# Side-chain variants of a minibinder against a putative pre-16S rRNA nuclease

The target was a putative pre-16S rRNA nuclease from Alphaproteobacteria: MILPKDFINEINISQNLFGLDFGDKTIGLAISDKSKKIALPLFTILRKSVEKDIKKLENLINEYDIGGIVMGLPLNLDGNENKNTKKIRDFASKMEKLLNIKITFYDERFSTDVIFKDLKKNAISKKKISKNIDNFAAAYILQGFLDNLNVD

The starting design was a minibinder of 92 residues: MSALEQAEAIKEEFLKKKDKLTDEEGLEYIDRLVDVLVKAPEKDKWKITVLIEQLILQEDDQEYINELIRYLAKQIIKESAKEEERKKKEKQ

The site on the target had two parts. Strands and loops between Ile31 and Phe43 presented the nonpolar Ile38, Leu40, Pro41 and Leu42 alongside Asp33, Ser35 and Lys37. A largely helical region from Ile115 to Asn150 supplied the aromatic Phe136 and Tyr140, together with polar residues such as Lys128, Asn132 and Asp147.

All structures were predicted, and every outcome reflects a computed score for the interface rather than a measurement. Each step made one swap in the running best, initially the starting design, and was compared with it. Below, target residues are identified as such, and all others belong to the binder.

## Positions on binder helices 2, 3 and 4

The first step changed isoleucine 65 to tryptophan in helix 4, and the variant ranked lower than the start. Neither design could be placed reliably on the target, so no contact explained the cost of the large indole ring.

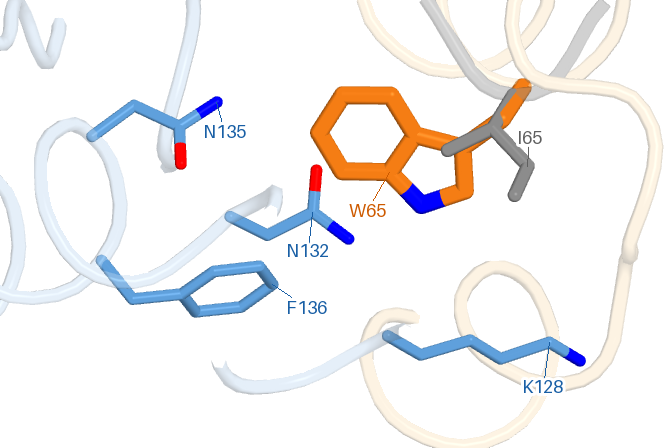
Isoleucine 65 to tryptophan, with the old side chain in gray, the new one in orange, and target residues Lys128, Asn132, Asn135 and Phe136 in blue. The close-ups each come from a single predicted structure, whose polar contacts are dashed; the text follows the consensus of the predictions, so the two can differ.

Swapping leucine 57 to tyrosine, in helix 3, gave a design that was inferior by the score. A branched aliphatic side chain had become an aromatic ring bearing a hydroxyl, but the binding geometry was uncertain both before and after.

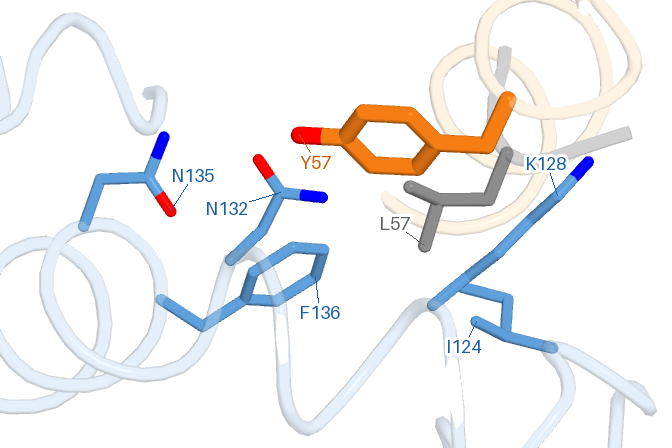
Leucine 57 to tyrosine, shown with target residues Ile124, Lys128, Asn132, Asn135 and Phe136.

Changing leucine 57 to phenylalanine made binding less likely, by the model. Again there was no dependable arrangement to interpret. Since the ring did worse with or without a hydroxyl, its bulk or flat shape may have been the shared difficulty.

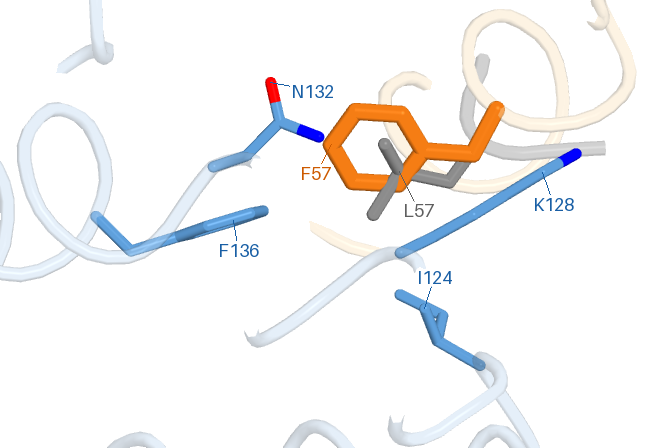
Leucine 57 to phenylalanine, beside target residues Ile124, Lys128, Asn132 and Phe136.

In helix 2, the swap of leucine 37 to valine was expected to enhance affinity greatly. The model now placed the binder with confidence, although Val37 itself only grazed the target's Ile38. So slight a contact did not explain the gain; the shorter side chain may instead have altered how the binder's own helices fitted together. This variant became the running best.

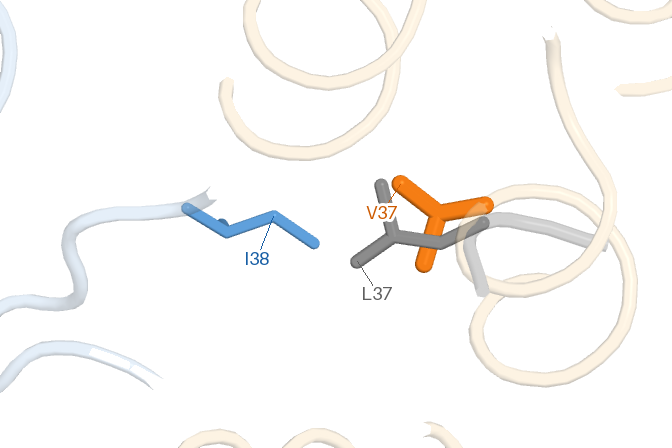
Leucine 37 to valine, with the target's Ile38.

With Val37 in place, changing leucine 57 to aspartate produced a design that ranked far lower. Leu57 had rested against the target's Leu119, Ile124, Lys128, Asn132 and Phe136, with a backbone hydrogen bond to that same lysine. With aspartate, the complex no longer had a reliable geometry. Burying a carboxylate among largely nonpolar groups is costly because it must shed water. Together with the aromatic variants, this suggested a preference for a moderately sized aliphatic residue.

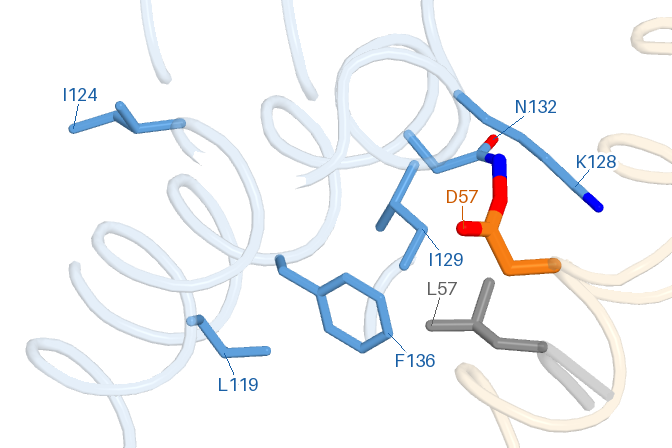
Leucine 57 to aspartate, among target residues Leu119, Ile124, Lys128, Ile129, Asn132 and Phe136.

## The N-terminal turns of helix 4

The next step, isoleucine 69 to phenylalanine, was predicted to reduce affinity sharply. Ile69 had lain against the target's Pro41, Leu42 and Phe136, bridging both parts of the site, whereas the ring missed the leucine. Elsewhere, Leu57 lost contact with target Leu119, Ala73 with target Leu40, and Ile77 with target Asp33. These scattered losses suggested that the rigid ring had shifted the binder.

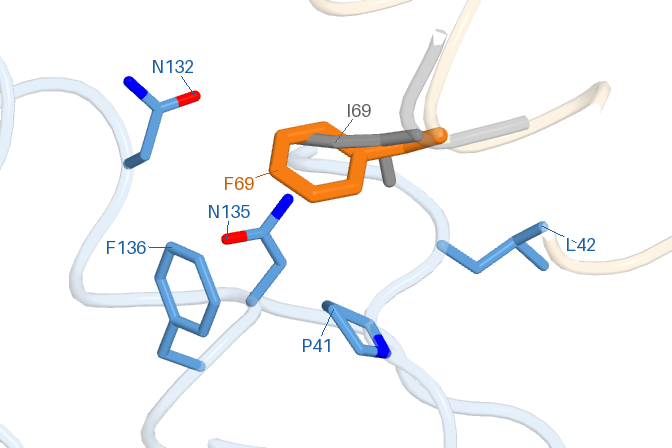
Isoleucine 69 to phenylalanine, with target residues Pro41, Leu42, Asn132, Asn135 and Phe136.

The variant that changed glutamine 62 to tryptophan was markedly inferior by the score. Gln62 had leaned on the target's Lys131 and formed a hydrogen bond to its Asn132. Tryptophan touched target Asn132 and Ile133 but did not make that bond, while Leu57 lost its packing against target Lys128 and Ile77 parted from target Asp33. A larger surface apparently could not replace a well-placed amide.

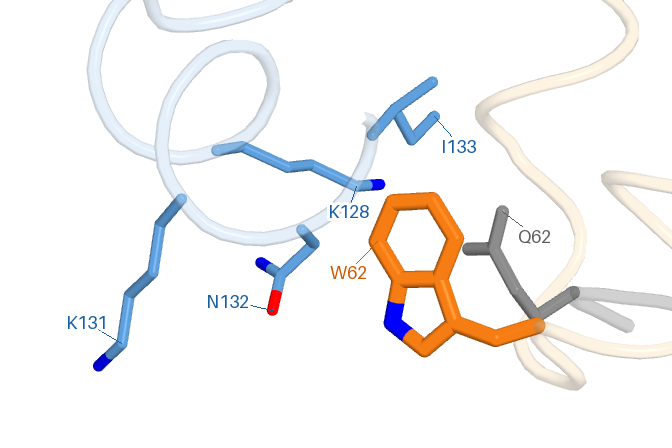
Glutamine 62 to tryptophan, near target residues Lys128, Lys131, Asn132 and Ile133.

Swapping glutamine 62 to threonine left the design much less likely to bind, by the model. Threonine only brushed the target's Lys131, the hydrogen bond disappeared, and Leu57 no longer packed against target Leu119 or Lys128. Though polar, threonine was probably too short. Both swaps at this position thus pointed to glutamine's combination of reach and hydrogen bonding.

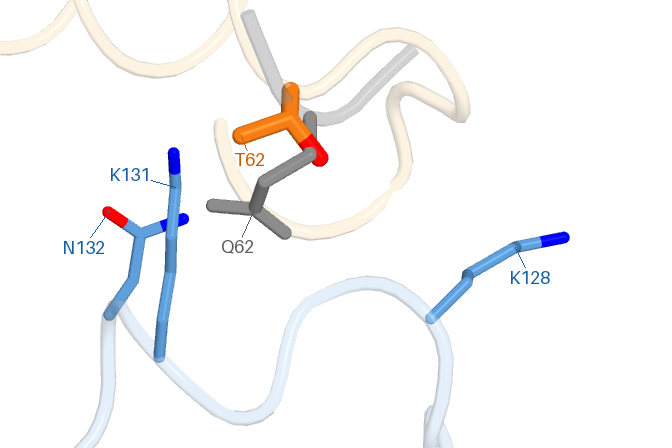
Glutamine 62 to threonine, near target residues Lys128, Lys131 and Asn132.

## Along the target's Lys37–Pro41 segment

When helix 3 received the swap of glutamate 42 to glutamine, the design ranked far higher. Glu42 had simply rested against the target's Lys37. Gln42 kept that contact, formed hydrogen bonds to the lysine's backbone and to target Asp147, and also met target Asn150. Farther away, Asp60 gained a salt bridge with target Lys128, Ile76 settled against target Ile38, and Ser80 formed a hydrogen bond to target Ser35.

The two side chains are nearly the same size, but an amide can donate hydrogen bonds, whereas a carboxylate only accepts them and repels a nearby aspartate. That difference plausibly accounted for the gain. Gln42 joined Val37 in the running best.

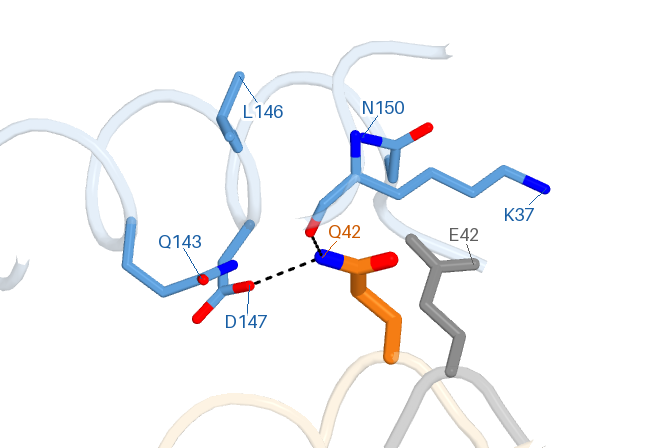
Glutamate 42 to glutamine, with target residues Lys37, Gln143, Leu146, Asp147 and Asn150.

Changing leucine 72 to tyrosine, in helix 4, was expected to reduce affinity substantially. Leucine had made only glancing contact with the target's Leu40, and tyrosine merely skimmed that residue and target Pro41. Ile77 gained contact with target Leu40 but left target Ile31 and Asp33, and Trp46 lost target Ala139. The ring seemed to disturb other contacts while adding little of its own.

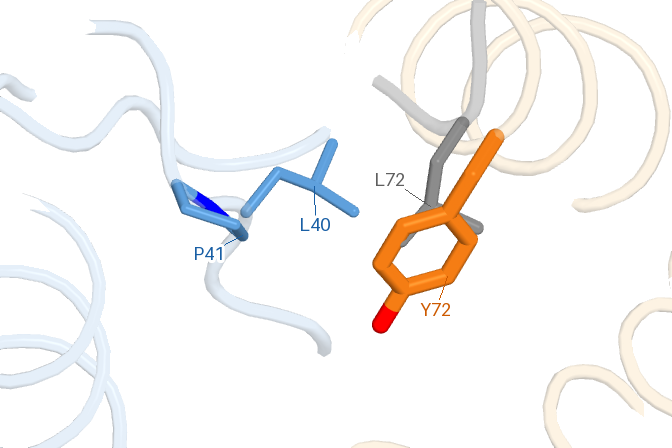
Leucine 72 to tyrosine, beside the target's Leu40 and Pro41.

The swap of glutamate 53 to leucine, in helix 3, proved superior by the score. Both side chains lay against the target's Pro41 and Phe136, so the likely difference was chemical: leucine suits these nonpolar rings and avoids the cost of partly burying a charge. Leu53 was carried forward with Val37 and Gln42.

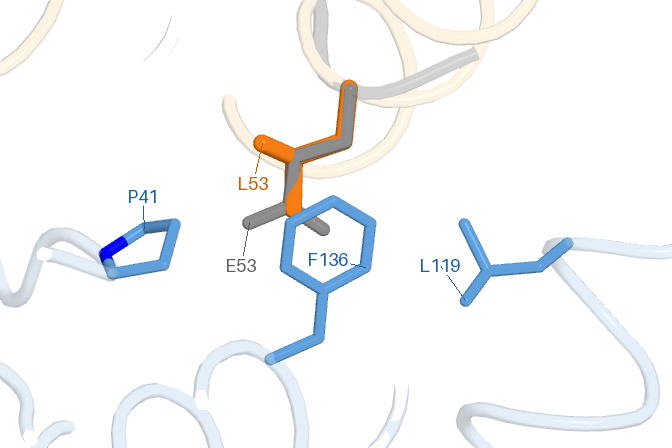
Glutamate 53 to leucine, with target residues Pro41, Leu119 and Phe136.

## Helices 1 and 3 against the target's helical region

In helix 1, changing lysine 11 to glycine left the ranking about the same. Lys11 had formed a hydrogen bond to Asn122 in a target loop, and glycine made no lasting contact. The bond evidently contributed little, and the running best kept its lysine.

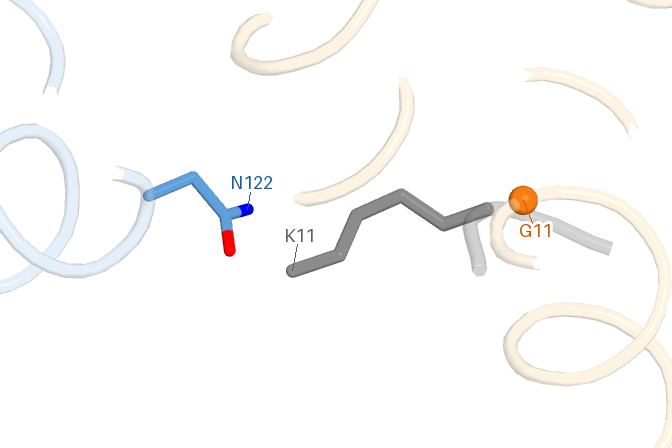
Lysine 11 to glycine, with the target's Asn122.

By the model, binding became less likely after the swap of tryptophan 46 to histidine in helix 3. The indole had spanned the target's Ile115, Ala139, Tyr140 and Gln143. The smaller, more polar imidazole reached only the tyrosine and glutamine, and Leu57 also lost contact with target Asn132. Reduced nonpolar coverage was the probable cause.

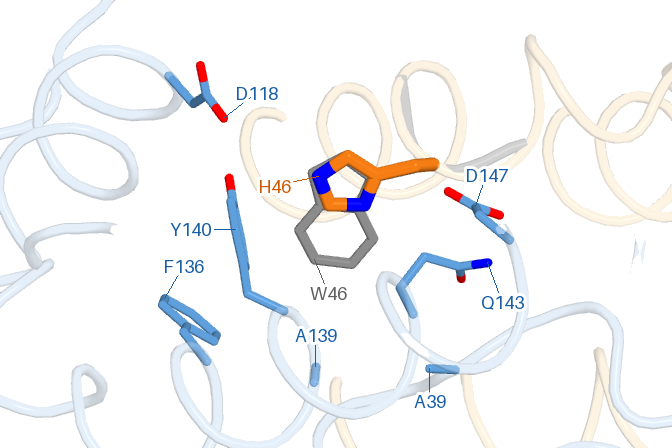
Tryptophan 46 to histidine, among target residues including Phe136, Ala139, Tyr140 and Gln143.

The step from leucine 15 to glutamine, in helix 1, was expected to leave affinity essentially unchanged. Leucine had scarcely reached the target's Asn122, and glutamine had no consistent partner. The salt bridge between Asp60 and target Lys128 also disappeared, which suggested that it was dispensable. The swap was not retained.

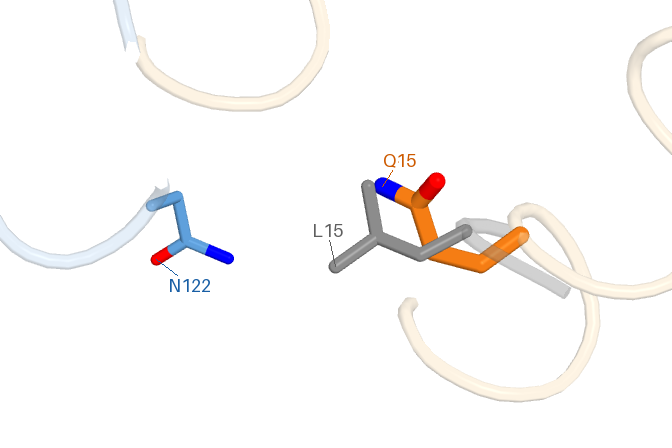
Leucine 15 to glutamine, with the target's Asn122.

## The loop after helix 3, and helices 1 and 4

Changing glutamate 59 to isoleucine, in the loop, gave a design roughly equivalent by the score. Both residues formed a hydrogen bond to the target's Lys128 through their backbone, which probably explained why the side chain mattered so little. Glu59 stayed.

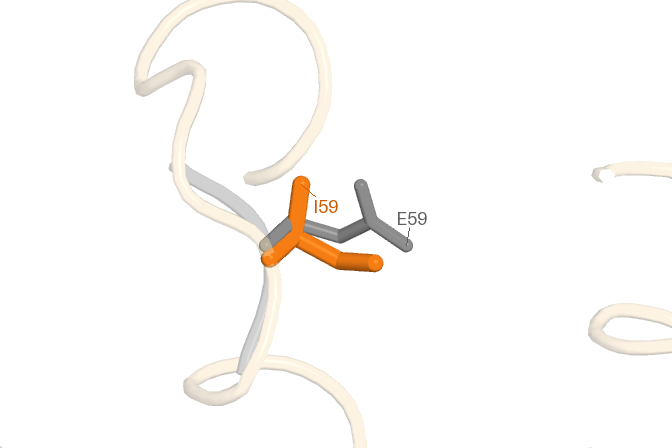
Glutamate 59 to isoleucine, with no target residue near enough to be drawn.

After the swap of isoleucine 69 to lysine, the design was about as likely to bind as before, by the model. Lysine kept contact with the target's Pro41 and exchanged packing against target Leu42 and Phe136 for hydrogen bonds to target Asn132 and Asn135. Ile77 also lost target Ile31. Unlike the rigid phenylalanine, this flexible chain seemed able to offset lost packing by reaching polar partners. The running best retained Ile69.

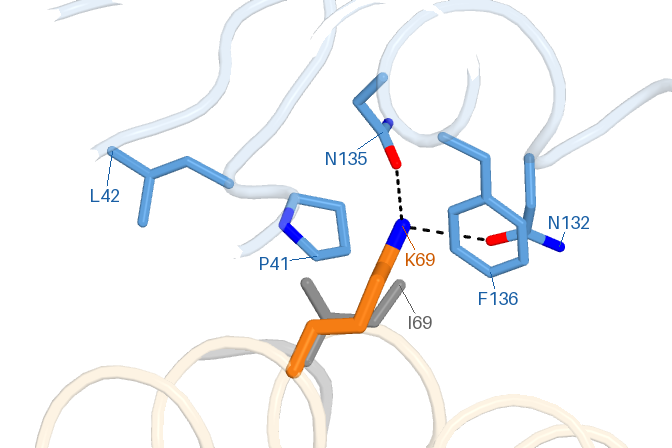
Isoleucine 69 to lysine, with target residues Pro41, Leu42, Asn132, Asn135 and Phe136.

Swapping lysine 11 to leucine made no appreciable difference to the ranking. The hydrogen bond to the target's Asn122 gave way to a faint touch. As with glycine, the result suggested a peripheral position, and the swap was not carried forward.

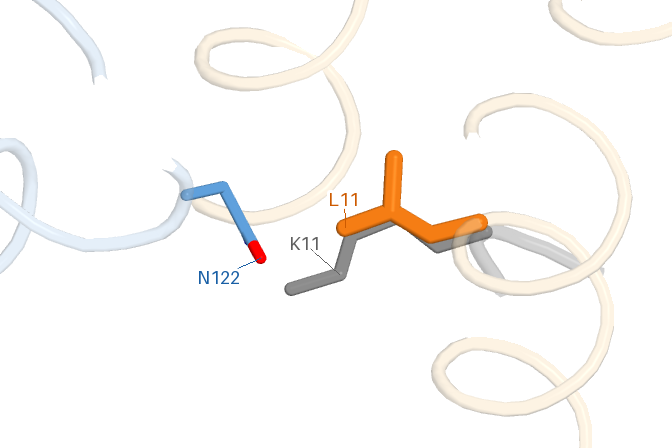
Lysine 11 to leucine, beside the target's Asn122.

A change of isoleucine 76 to tyrosine, in helix 4, ranked far below the running best. Either residue lay against the target's Ile38 and Leu40, but with tyrosine the neighbouring Ile77 lost target Ile31 and Asp33. As at position 72, a bulky ring may have pushed this part of the helix out of place.

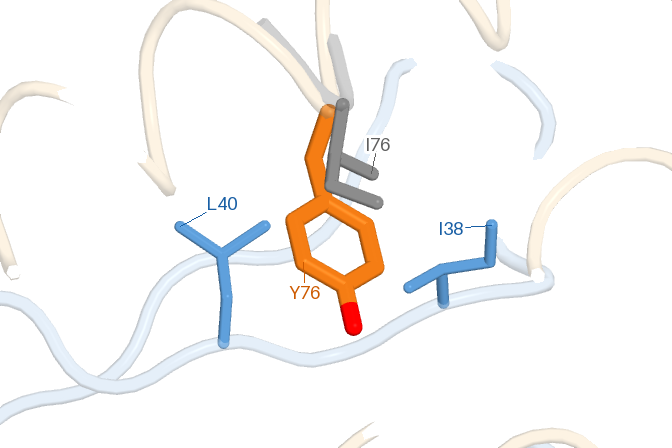
Isoleucine 76 to tyrosine, with the target's Ile38 and Leu40.

## The interface as a whole

The best design of the series combined leucine 37 to valine, glutamate 42 to glutamine and glutamate 53 to leucine. It ranked far higher than the start, and its interface was predicted with confidence.

Its sequence was: MSALEQAEAIKEEFLKKKDKLTDEEGLEYIDRLVDVVVKAPQKDKWKITVLILQLILQEDDQEYINELIRYLAKQIIKESAKEEERKKKEKQ

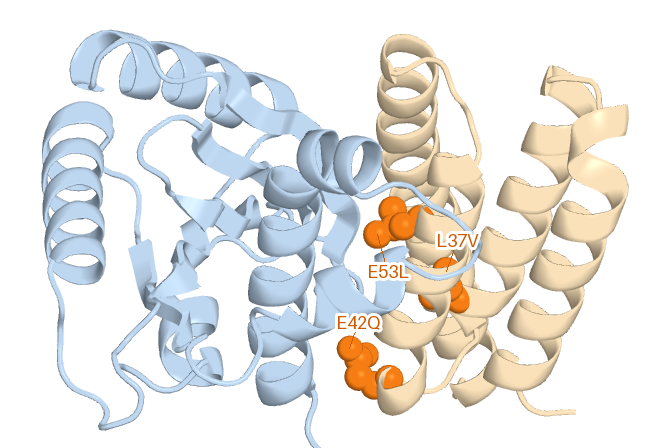
The whole final complex, with the target in pale blue, the binder in pale orange, and the side chains that differ from the start as orange spheres.

The predictions favored an interface carried by binder helices 3 and 4, with valine rather than leucine at position 37 in helix 2. On helix 3, they favored a neutral amide at 42 for the target's Lys37 backbone and Asp147, and a broad tryptophan ring at 46 across the target's Ile115, Ala139 and Tyr140. Leucines at 53 and 57 suited the surface around target Phe136.

On helix 4, the model preferred glutamine at 62 to reach target Asn132, and aliphatic residues at 72 and 76 against target Leu40. Position 69 accepted either isoleucine's packing or lysine's hydrogen bonds. Outside these helices, positions 11, 15 and 59 tolerated the swaps tried.

The choices to avoid, by these predictions, were acidic side chains at 42, 53 and 57, shorter replacements at 46 and 62, and aromatic rings at 57, 62, 65, 69, 72 and 76, although the rings at 57 and 65 were tried only in a design whose placement was uncertain. Overall, the model favored matching polarity to the local target surface over adding bulk.